# Nanobody design against a Chitinophaga lipocalin-like protein

The site on this lipocalin-like domain-containing protein from Chitinophaga mixes hydrophobic side chains with many acidic ones, mostly along β-strands. A binder has to cover the nonpolar surface without leaving nearby carboxylates and backbone groups cut off from both water and polar partners.

Target sequence: MKQLVVRTFVTCILLAVTKFSYGFNSADTAFKRLITKEWKLSSYEEKGKKFPPAPQHKEDKMIFYQNNEVKSTDGGKVEYGIWKYDADKKTLTVIDNDSLEETVLKVVKLDEAGCILEYQDPQGGILKMYMLPGKVSSLENK

Starting nanobody (VHH): QVQLVESGGGLVQAEGSLRLSCLVSGDFFSFGTVGWYRQAPGKQREFVARINPEGEIYYADSVRGRFTISKDNSKKTLYLQMGSLQPEDTAVYYCRLKLLWSYWGQGTQVTVSS

The predicted pose of the binder on its target:
């Protein structure tokens, strides 16, 4: 409350990367609290039918950090990126640090028990990914 | 399960052409970025070309103007038309589907003789 009269920070337009929140956004804060843990792929779903993860991703993890970094294994290879969330669109964007490829996903559900992310193709097709918390994120988020 | 199977590799003389195909099983083809990577002996796997779901195409500088990537969503098939091939194009070529995680094929060998 004290020095956080946020409207004076508008003149600082400069720093998307500053540690200051530009205003308070409870949806962004709630998302950040819930997503910052380790996740494993549980299944995917298309046209109402669920399928297990591919064998090559059975042990893969994705860890989101509060500083907007993401670390993952992908077929056993360690990869790094950044993440951002758009609360108005309910989209999660993951950007690979090396290739700069963006993956944009609709957040269907995120709570303490799990996460459901969704791809949409240009024809309106829907593919869902179901993710569950891993043991490391359960311990480290406390 | 998602499986990717490459074909069309082989031995070709320099300045020759080859067309690679990658058949993707399952209904995930249209949702991710599909692309080609290659790995020469003793080197790290490197990017060749990709198409995102919106149809945007990217090439590595080393292949731009010589290679053409395309896809057919109805056949769930990714293609790489390789022209003006040179010995430095010799590699195992891999198909990739990128969702949040990547799905890789087993690779197909391309050998360009001088």
């Amino acid at each position: 409350m004290k020095q956080l009269v946020v409207r004076t920070f508008v003149t600082c337009i400069l720093l998307a990367v500053t540690k200051f929140s530009y205003g308070f956004n409870s949806a962004d804060t709630a998302f950040k609290r819930l997503i910052t843990k380790e996740w494993k792929l549980s299944s995917y779903e298309e046209k109402g039918k669920k399928f297990p993860p591919a064998p090559q991703h059975k042990e893969d993890k994705m860890i989101f950090y509060q500083n907007n970094e993401v670390k993952s294994t992908d077929g056993g290879k360690v990869e790094y990126g950044i993440w951002k969330y758009d609360a108005d669109k309910k989209t999660l964007t993951v950007i690979d640090n090396d290739s700069l490829e963006e993956t944009v996903l609709k957040v269907v559900k995120l709570d303490e028990a799990g996460c459901i992310l969704e791809y949409q193709d240009p024809q309106g097709g829907i593919l869902k990914m179901y993710m569950l918390p891993g043991k490391v994120s359960s311990l480290e988020n406390k | 399960q998602v499986q990717l199977v490459e074909s069309g590799g082989g031995l070709v003389q320099a300045e020759g052409s080859l067309r690679l195909s990658c058949l993707v099983s399952g209904d995930f083809f249209s949702f991710g970025t599909v692309g080609w990577y290659r790995q020469a002996p003793g080197k790290q796997r490197e990017f060749v070309a990709r198409i995102n779901p919106e149809g945007e195409i990217y090439y590595a500088d080393s292949v731009r103007g010589r290679f053409t990537i395309s896809k057919d969503n109805s056949k769930k098939t990714l293609y790489l038309q390789m022209g003006s091939l040179q010995p430095e194009d010799t590699a195992v070529y891999y198909c990739r589907l990128k969702l949040l995680w990547s799905y890789w094929g087993q690779g197909t060998q391309v050998t360009v003789s001088s």

All structures and binding effects here are computed estimates that await experimental confirmation. Numbering is sequential along each chain, and replacements always refer to the binder.

## Variant 1

Phe31 to Leu with Trp101 to Phe leaves predicted affinity greatly diminished versus the starting design. Leu31 keeps target Tyr119 and Asp121 but loses the stretch from Gly125 to Leu127. Phe101 still meets target Leu41 and Met62 but, lacking the indole NH, cannot hydrogen-bond to the Thr73 backbone. Either loss could contribute.

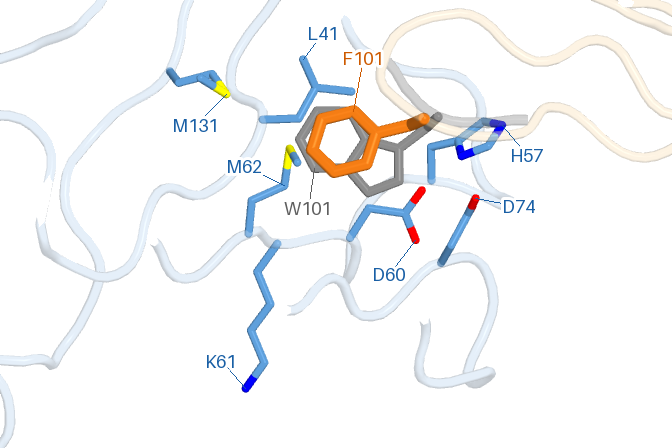
Trp101 to Phe beside target Leu41, Asp60 and Met62, with the old side chain gray, the new one orange and target residues blue. Each close-up shows one of several predicted models, with close polar atoms joined by dashes; the description keeps to bonds found in a majority of the models.

## Variant 2

Where Thr33 to Asn, Pro53 to Ser and Trp101 to Phe are made, modelled affinity falls steeply. Asn33 gains a hydrogen bond to the target's Glu102 backbone, and Ser53 only grazes the surface. Phe101 gives up target His57, Thr73 and Met129, while binder Leu100 loses its backbone bond to target Tyr119.

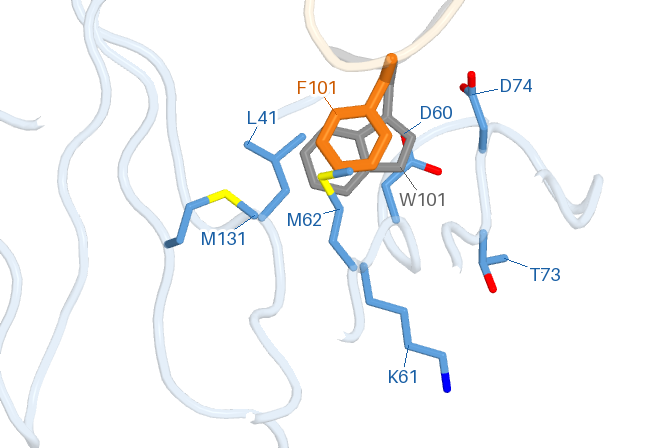
Trp101 to Phe among target Leu41, Met62, Thr73 and Asp74.

## Variant 3

For the binder carrying Arg50 to Tyr, Leu100 to Val and Tyr103 to Ser, computed association is strongly disfavored relative to the running best. No reliable pose emerges. Binder Leu100 originally reaches target Met62, Val94, Leu105 and Met129, a hydrophobic cluster that the shorter valine may fill poorly.

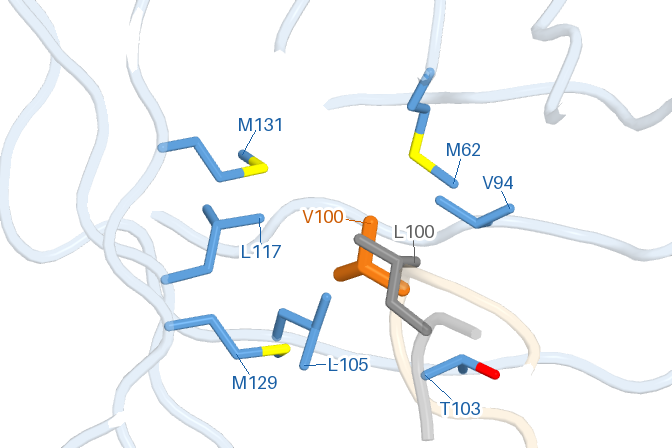
Leu100 to Val near target Met62, Val94, Leu105 and Met129.

## Variant 4

Phe31 to Gln, Glu54 to Asp and Leu100 to Asn are predicted to impair binding severely. The binder cannot be placed with confidence. Putting polar amides at two hydrophobic contact points is a plausible cause, since amides are costly to remove from water.

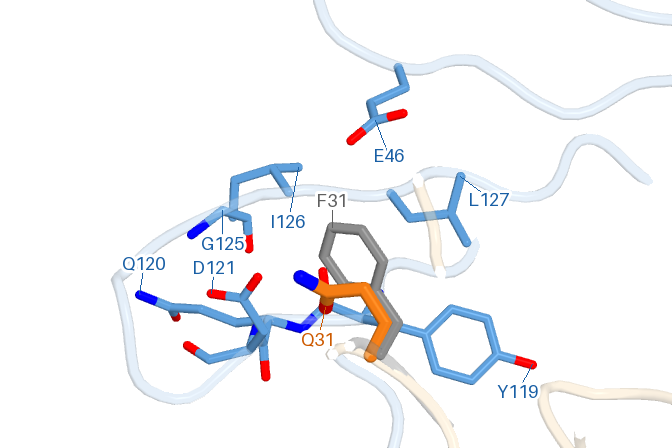
Phe31 to Gln, laid onto the earlier design's pose, near target Tyr119, Asp121 and Leu127.

## Variant 5

According to the structural model, Thr33 to Asn, Arg50 to Gly and Trp101 to Phe increase binding, and all three carry forward. Asn33, in CDR1, rests against target Glu101 and hydrogen-bonds to the Glu102 backbone. Phe101, in CDR3, keeps target Leu41, Met62, Met129 and Met131.

Gly50 gives up a salt bridge to target Glu101, but binder Phe47 and Tyr58 now reach target Ser99 and Glu101, respectively. Variant 2 shares the other two replacements, so removing the bulky arginine may be what lets these rings approach, although the variants also differ at position 53.

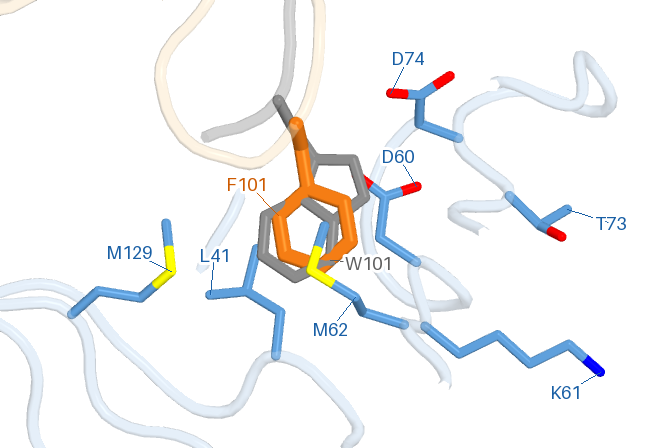
Trp101 to Phe alongside target Leu41, Met62 and Met129.

## Variant 6

With Phe31 to Val and Gly55 to Asp, predicted affinity stands far below the running best. Val31 retains only target Tyr119 and Asp121, and the pose shifts. Position 55 has no lasting contact before or after, which points toward the missing ring as the cause.

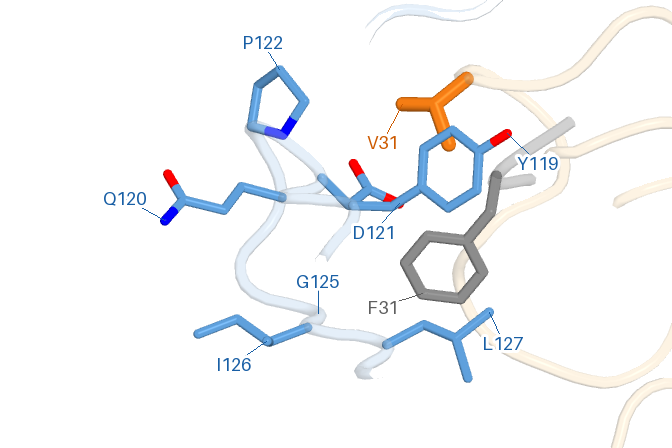
Phe31 to Val near target Tyr119, Asp121 and Ile126.

## Variant 7

Once Arg96 to Ser and Leu99 to Asn are made, computed affinity drops sharply. Ser96 abandons salt bridges to target Glu79, Asp96 and Glu101. Asn99 stays on target Tyr119 but trades Leu127 for Met129. CDR3 probably loses both charge complementarity and hydrophobic fit.

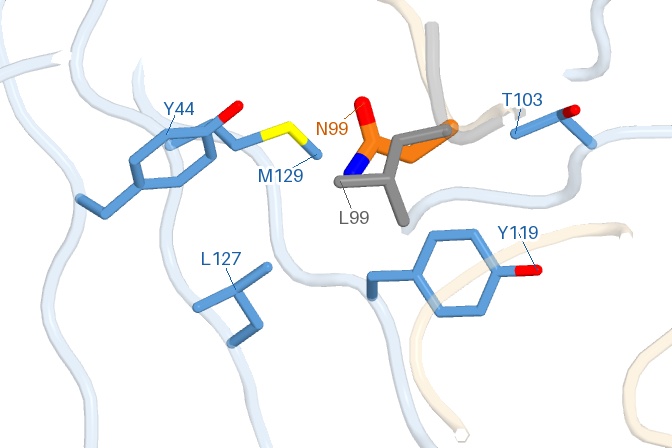
Leu99 to Asn among target Tyr119, Leu127 and Met129.

## Variant 8

For the binder with Glu56 to Asn and Tyr103 to Glu, modelled association is favored over the running best, and both replacements are kept. Where Tyr103 bonds to target Tyr44 and leans on His57, Glu103 hydrogen-bonds to the target loop residues Gln56 and His57. Binder Asn56 makes no persistent contact, though removing a negative charge may help against this acidic site.

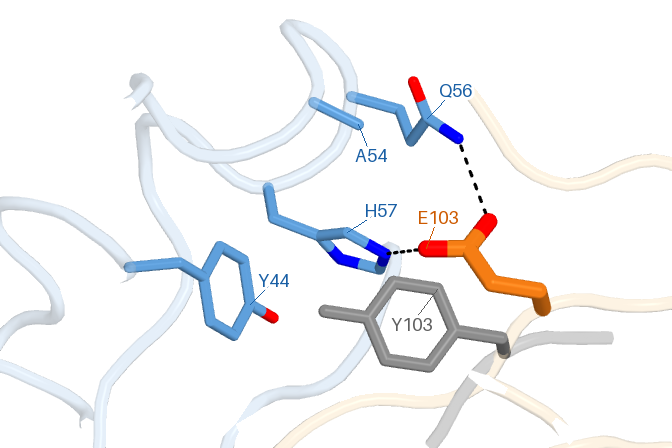
Tyr103 to Glu beside target Tyr44, Gln56 and His57.

## Variant 9

Phe31 to Val and Gly55 to Asp, repeated on the new running best, are expected to weaken binding greatly. Valine again fails to reach target Gly125, Ile126 and Leu127, and Asp55 remains without a stable partner.

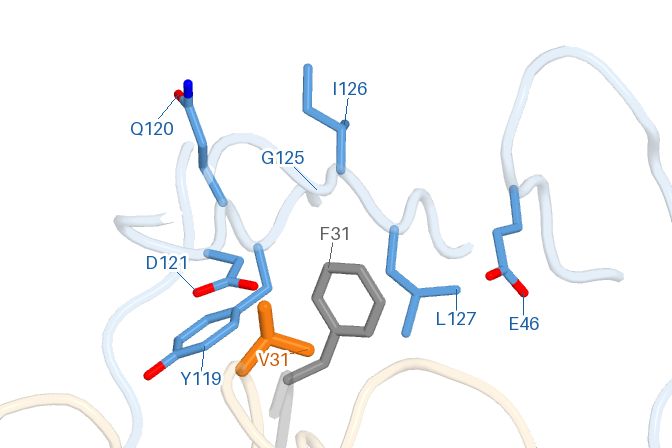
Phe31 to Val with target Tyr119, Gly125, Ile126 and Leu127.

## Variant 10

In the model, Gly50 to Lys and Asn52 to His sharply decrease binding. Lys50 forms a salt bridge with target Glu101, but His52 loses asparagine's hydrogen bond to the target's Glu102 backbone. The pose shifts, and binder Phe47 and Tyr58 lose packing contacts. Crowding around CDR2 may outweigh the new charge pair.

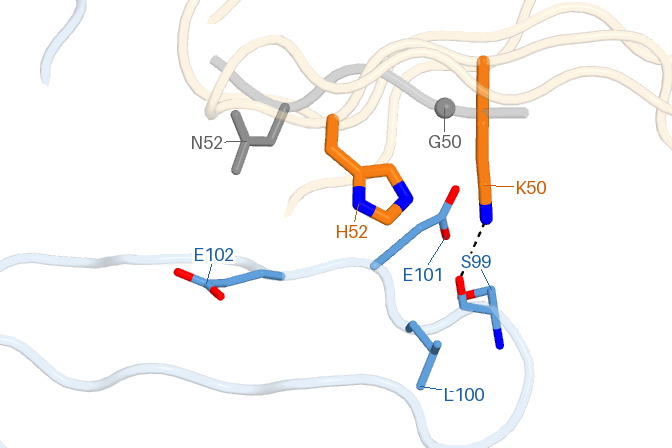
Gly50 to Lys and Asn52 to His facing target Ser99 through Glu102.

## Variant 11

Phe31 to Leu, Leu99 to Phe and Ser102 to Pro leave predicted affinity much reduced. Without a dependable pose, the cause is uncertain. Proline lacks the backbone NH and hydroxyl of Ser102, so it could disrupt the bonds to target His57 and Asp74, while the other replacements alter side chains facing target Tyr119 and Leu127.

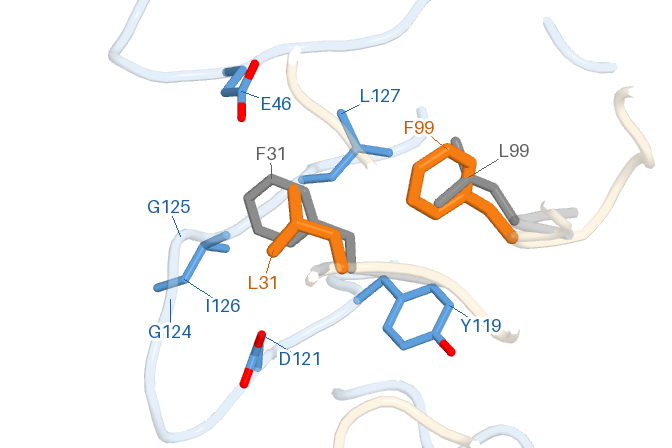
Phe31 to Leu and Leu99 to Phe near target Tyr119 and Leu127.

## Variant 12

Where Phe31 to Tyr, Pro53 to Ser and Gly55 to Asp are made, computed affinity climbs, and all three join the running best. Tyr31 preserves most of the ring's packing and adds hydrogen bonds to target Glu46 and the Ile126 backbone, a plausible benefit of its hydroxyl. Ser53 settles against target Tyr119. Asp55 still has no steady contact, and its presence here further implicates valine in variants 6 and 9.

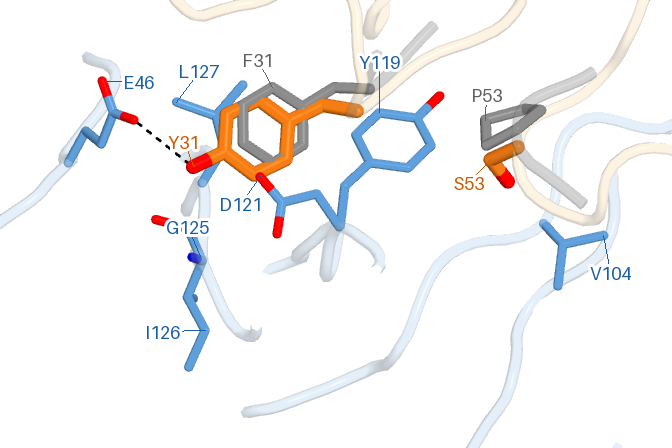
Phe31 to Tyr and Pro53 to Ser beside target Glu46, Tyr119 and Ile126.

## Variant 13

For the binder carrying Gly32 to Ser and Ser102 to Lys, predicted association is disfavored relative to the running best. Lys102 gains a salt bridge to target Glu79 but loses the backbone bond to target His57 and the side-chain bond to Asp74. Ser32 adds no lasting contact. The new charge pair apparently cannot offset the losses.

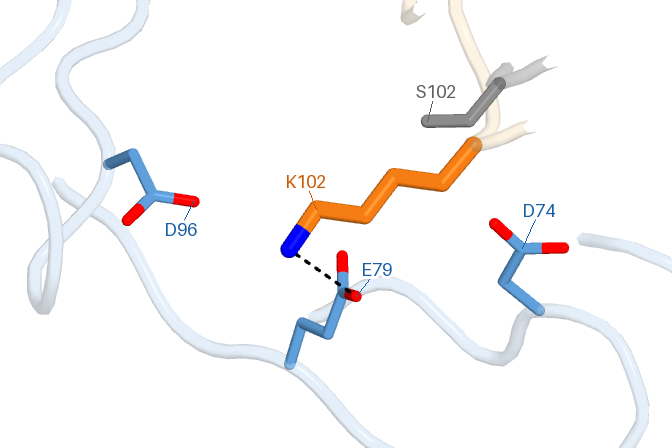
Ser102 to Lys near target Asp74, Glu79 and Asp96.

## Variant 14

Tyr31 to Ile, Gly32 to Ala and Asn33 to Ser are predicted to impair binding heavily. Ile31 loses target Glu46 and the Gly125 to Leu127 stretch. The shorter Ser33 no longer hydrogen-bonds to target Glu102 or Thr103, so CDR1 appears to loosen at both positions.

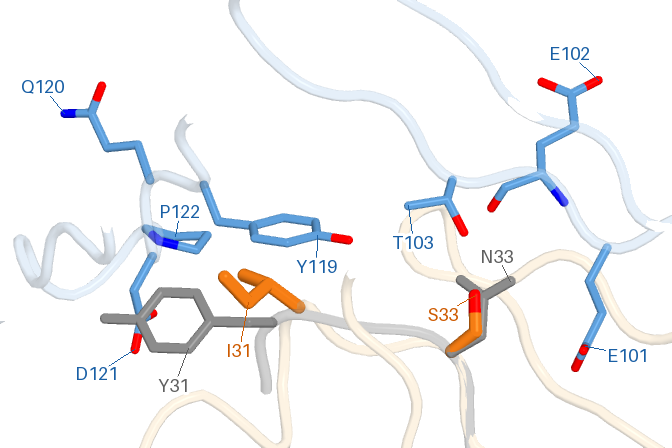
Tyr31 to Ile and Asn33 to Ser near target Glu102, Thr103 and Tyr119, with the old binder laid onto the new pose.

## Variant 15

According to the model, Asn52 to Leu, Leu99 to Phe and Phe101 to Gln greatly decrease binding. No trustworthy arrangement is found, so explanations are tentative. Leu52 has no hydrogen-bonding side chain, Phe99 may crowd target Tyr44 and Leu127, and Gln101 offers an amide to the target's hydrophobic Leu41 and Met62.

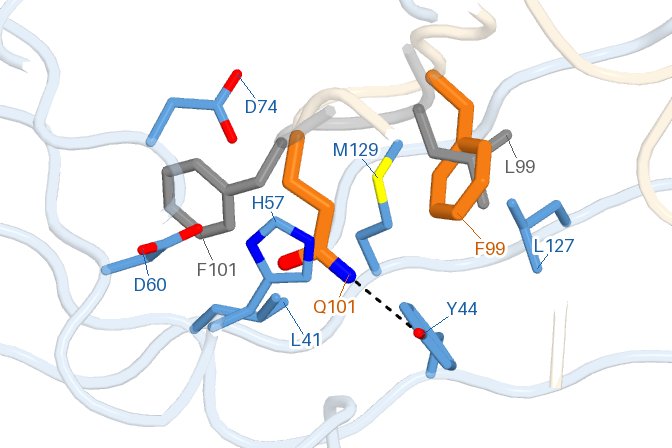
Phe101 to Gln and Leu99 to Phe among target Leu41, Tyr44 and Leu127.

## Variant 16

After Gly50 to Gln, Ser53 to Thr and Tyr58 to Lys, computed affinity is far lower than that of the running best. Lys58 loses tyrosine's packing against target Leu100 and Glu101 and its bond to the Glu102 backbone, and forms no salt bridge in return. Thr53 leaves target Tyr119, while Gln50 merely brushes target Glu101.

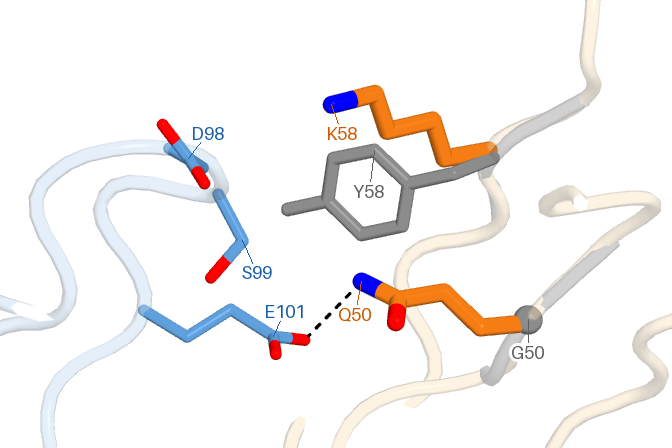
Tyr58 to Lys and Gly50 to Gln near target Asp98, Ser99 and Glu101, with the old binder laid onto the new pose.

## Variant 17

With Gly32 to Thr, Tyr58 to Leu and Phe101 to Tyr, modelled affinity plunges. Thr32 gains packing against target Tyr119, but the pose shifts. Leu58 only skims the surface, and Tyr101 loses target Lys61, Met62 and Asp74. Its added hydroxyl may fit poorly, though any of the replacements could drive the movement.

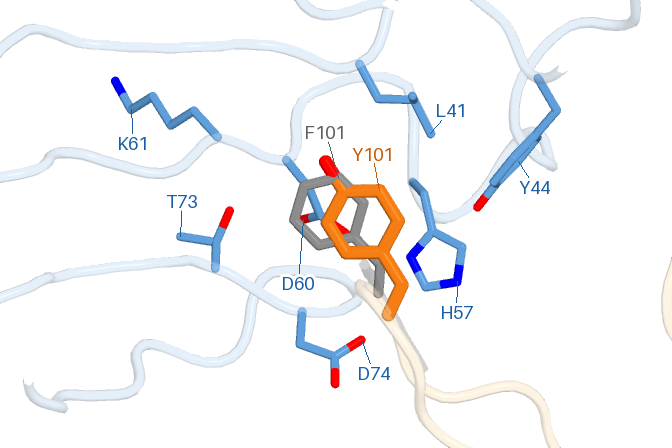
Phe101 to Tyr beside target Leu41, His57, Asp60 and Asp74.

## Variant 18

For the binder carrying Tyr31 to Arg and Leu99 to Arg, predicted association is strongly disfavored. Arg31 loses the hydrogen bonds to target Glu46 and Ile126, and Arg99 loses target Tyr44 and the backbone bond to Tyr119. Neither forms a salt bridge, suggesting that this patch rewards shape more than positive charge.

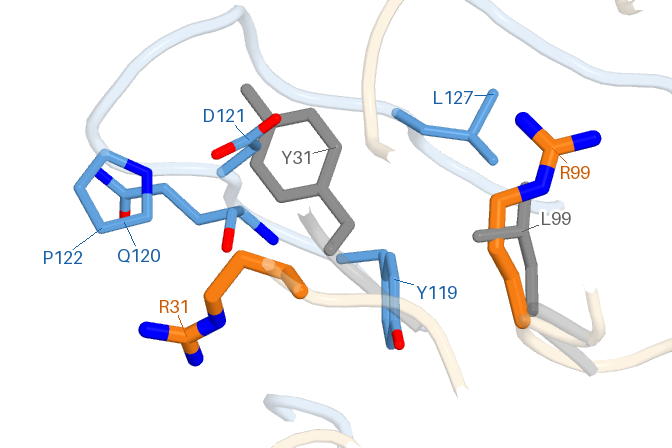
Tyr31 to Arg and Leu99 to Arg near target Tyr119, Asp121 and Leu127, with the old binder laid onto the new pose.

## What this target wants from a binder

Variant 12 is the overall best and is predicted to bind far better than the start. It carries Phe31 to Tyr, Thr33 to Asn, Arg50 to Gly, Pro53 to Ser, Gly55 to Asp, Glu56 to Asn, Trp101 to Phe and Tyr103 to Glu.

Final sequence: QVQLVESGGGLVQAEGSLRLSCLVSGDFFSYGNVGWYRQAPGKQREFVAGINSEDNIYYADSVRGRFTISKDNSKKTLYLQMGSLQPEDTAVYYCRLKLLFSEWGQGTQVTVSS

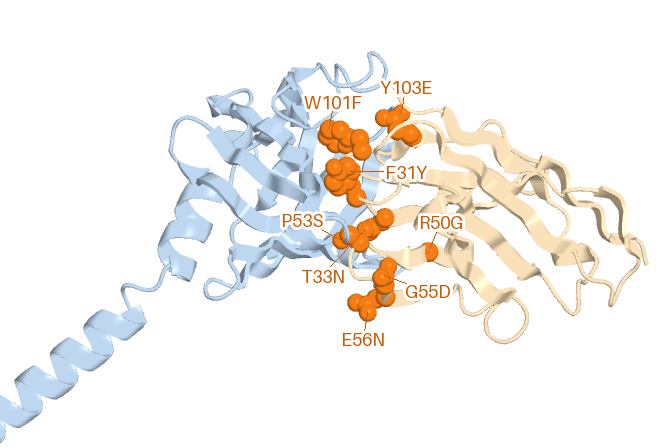
The final complex, with the target pale blue, the binder pale orange and side chains that differ from the start as orange spheres.

Because replacements come in groups, preferences at single positions are inferences. In CDR1, the predictions favor an aromatic ring at 31, especially tyrosine, spanning target Tyr119 and Leu127, and asparagine at 33 to meet the target backbone. In CDR2, they favor glycine at 50, with Asn52 and Tyr58 bonding to the backbone of target Glu102.

In CDR3, they favor hydrophobic Leu99, Leu100 and Phe101, flanked by polar residues with specific partners: Arg96 and Lys98 for target Glu101 and Glu79, Ser102 for target Asp74, and Glu103 for target Gln56 and His57.

The predictions argue against nonaromatic residues at 31 or 58, larger side chains at 32 or 50, and polar ones at 99 through 101. Although the site is acidic, they also disfavor adding positive charge at the expense of existing packing or hydrogen bonds.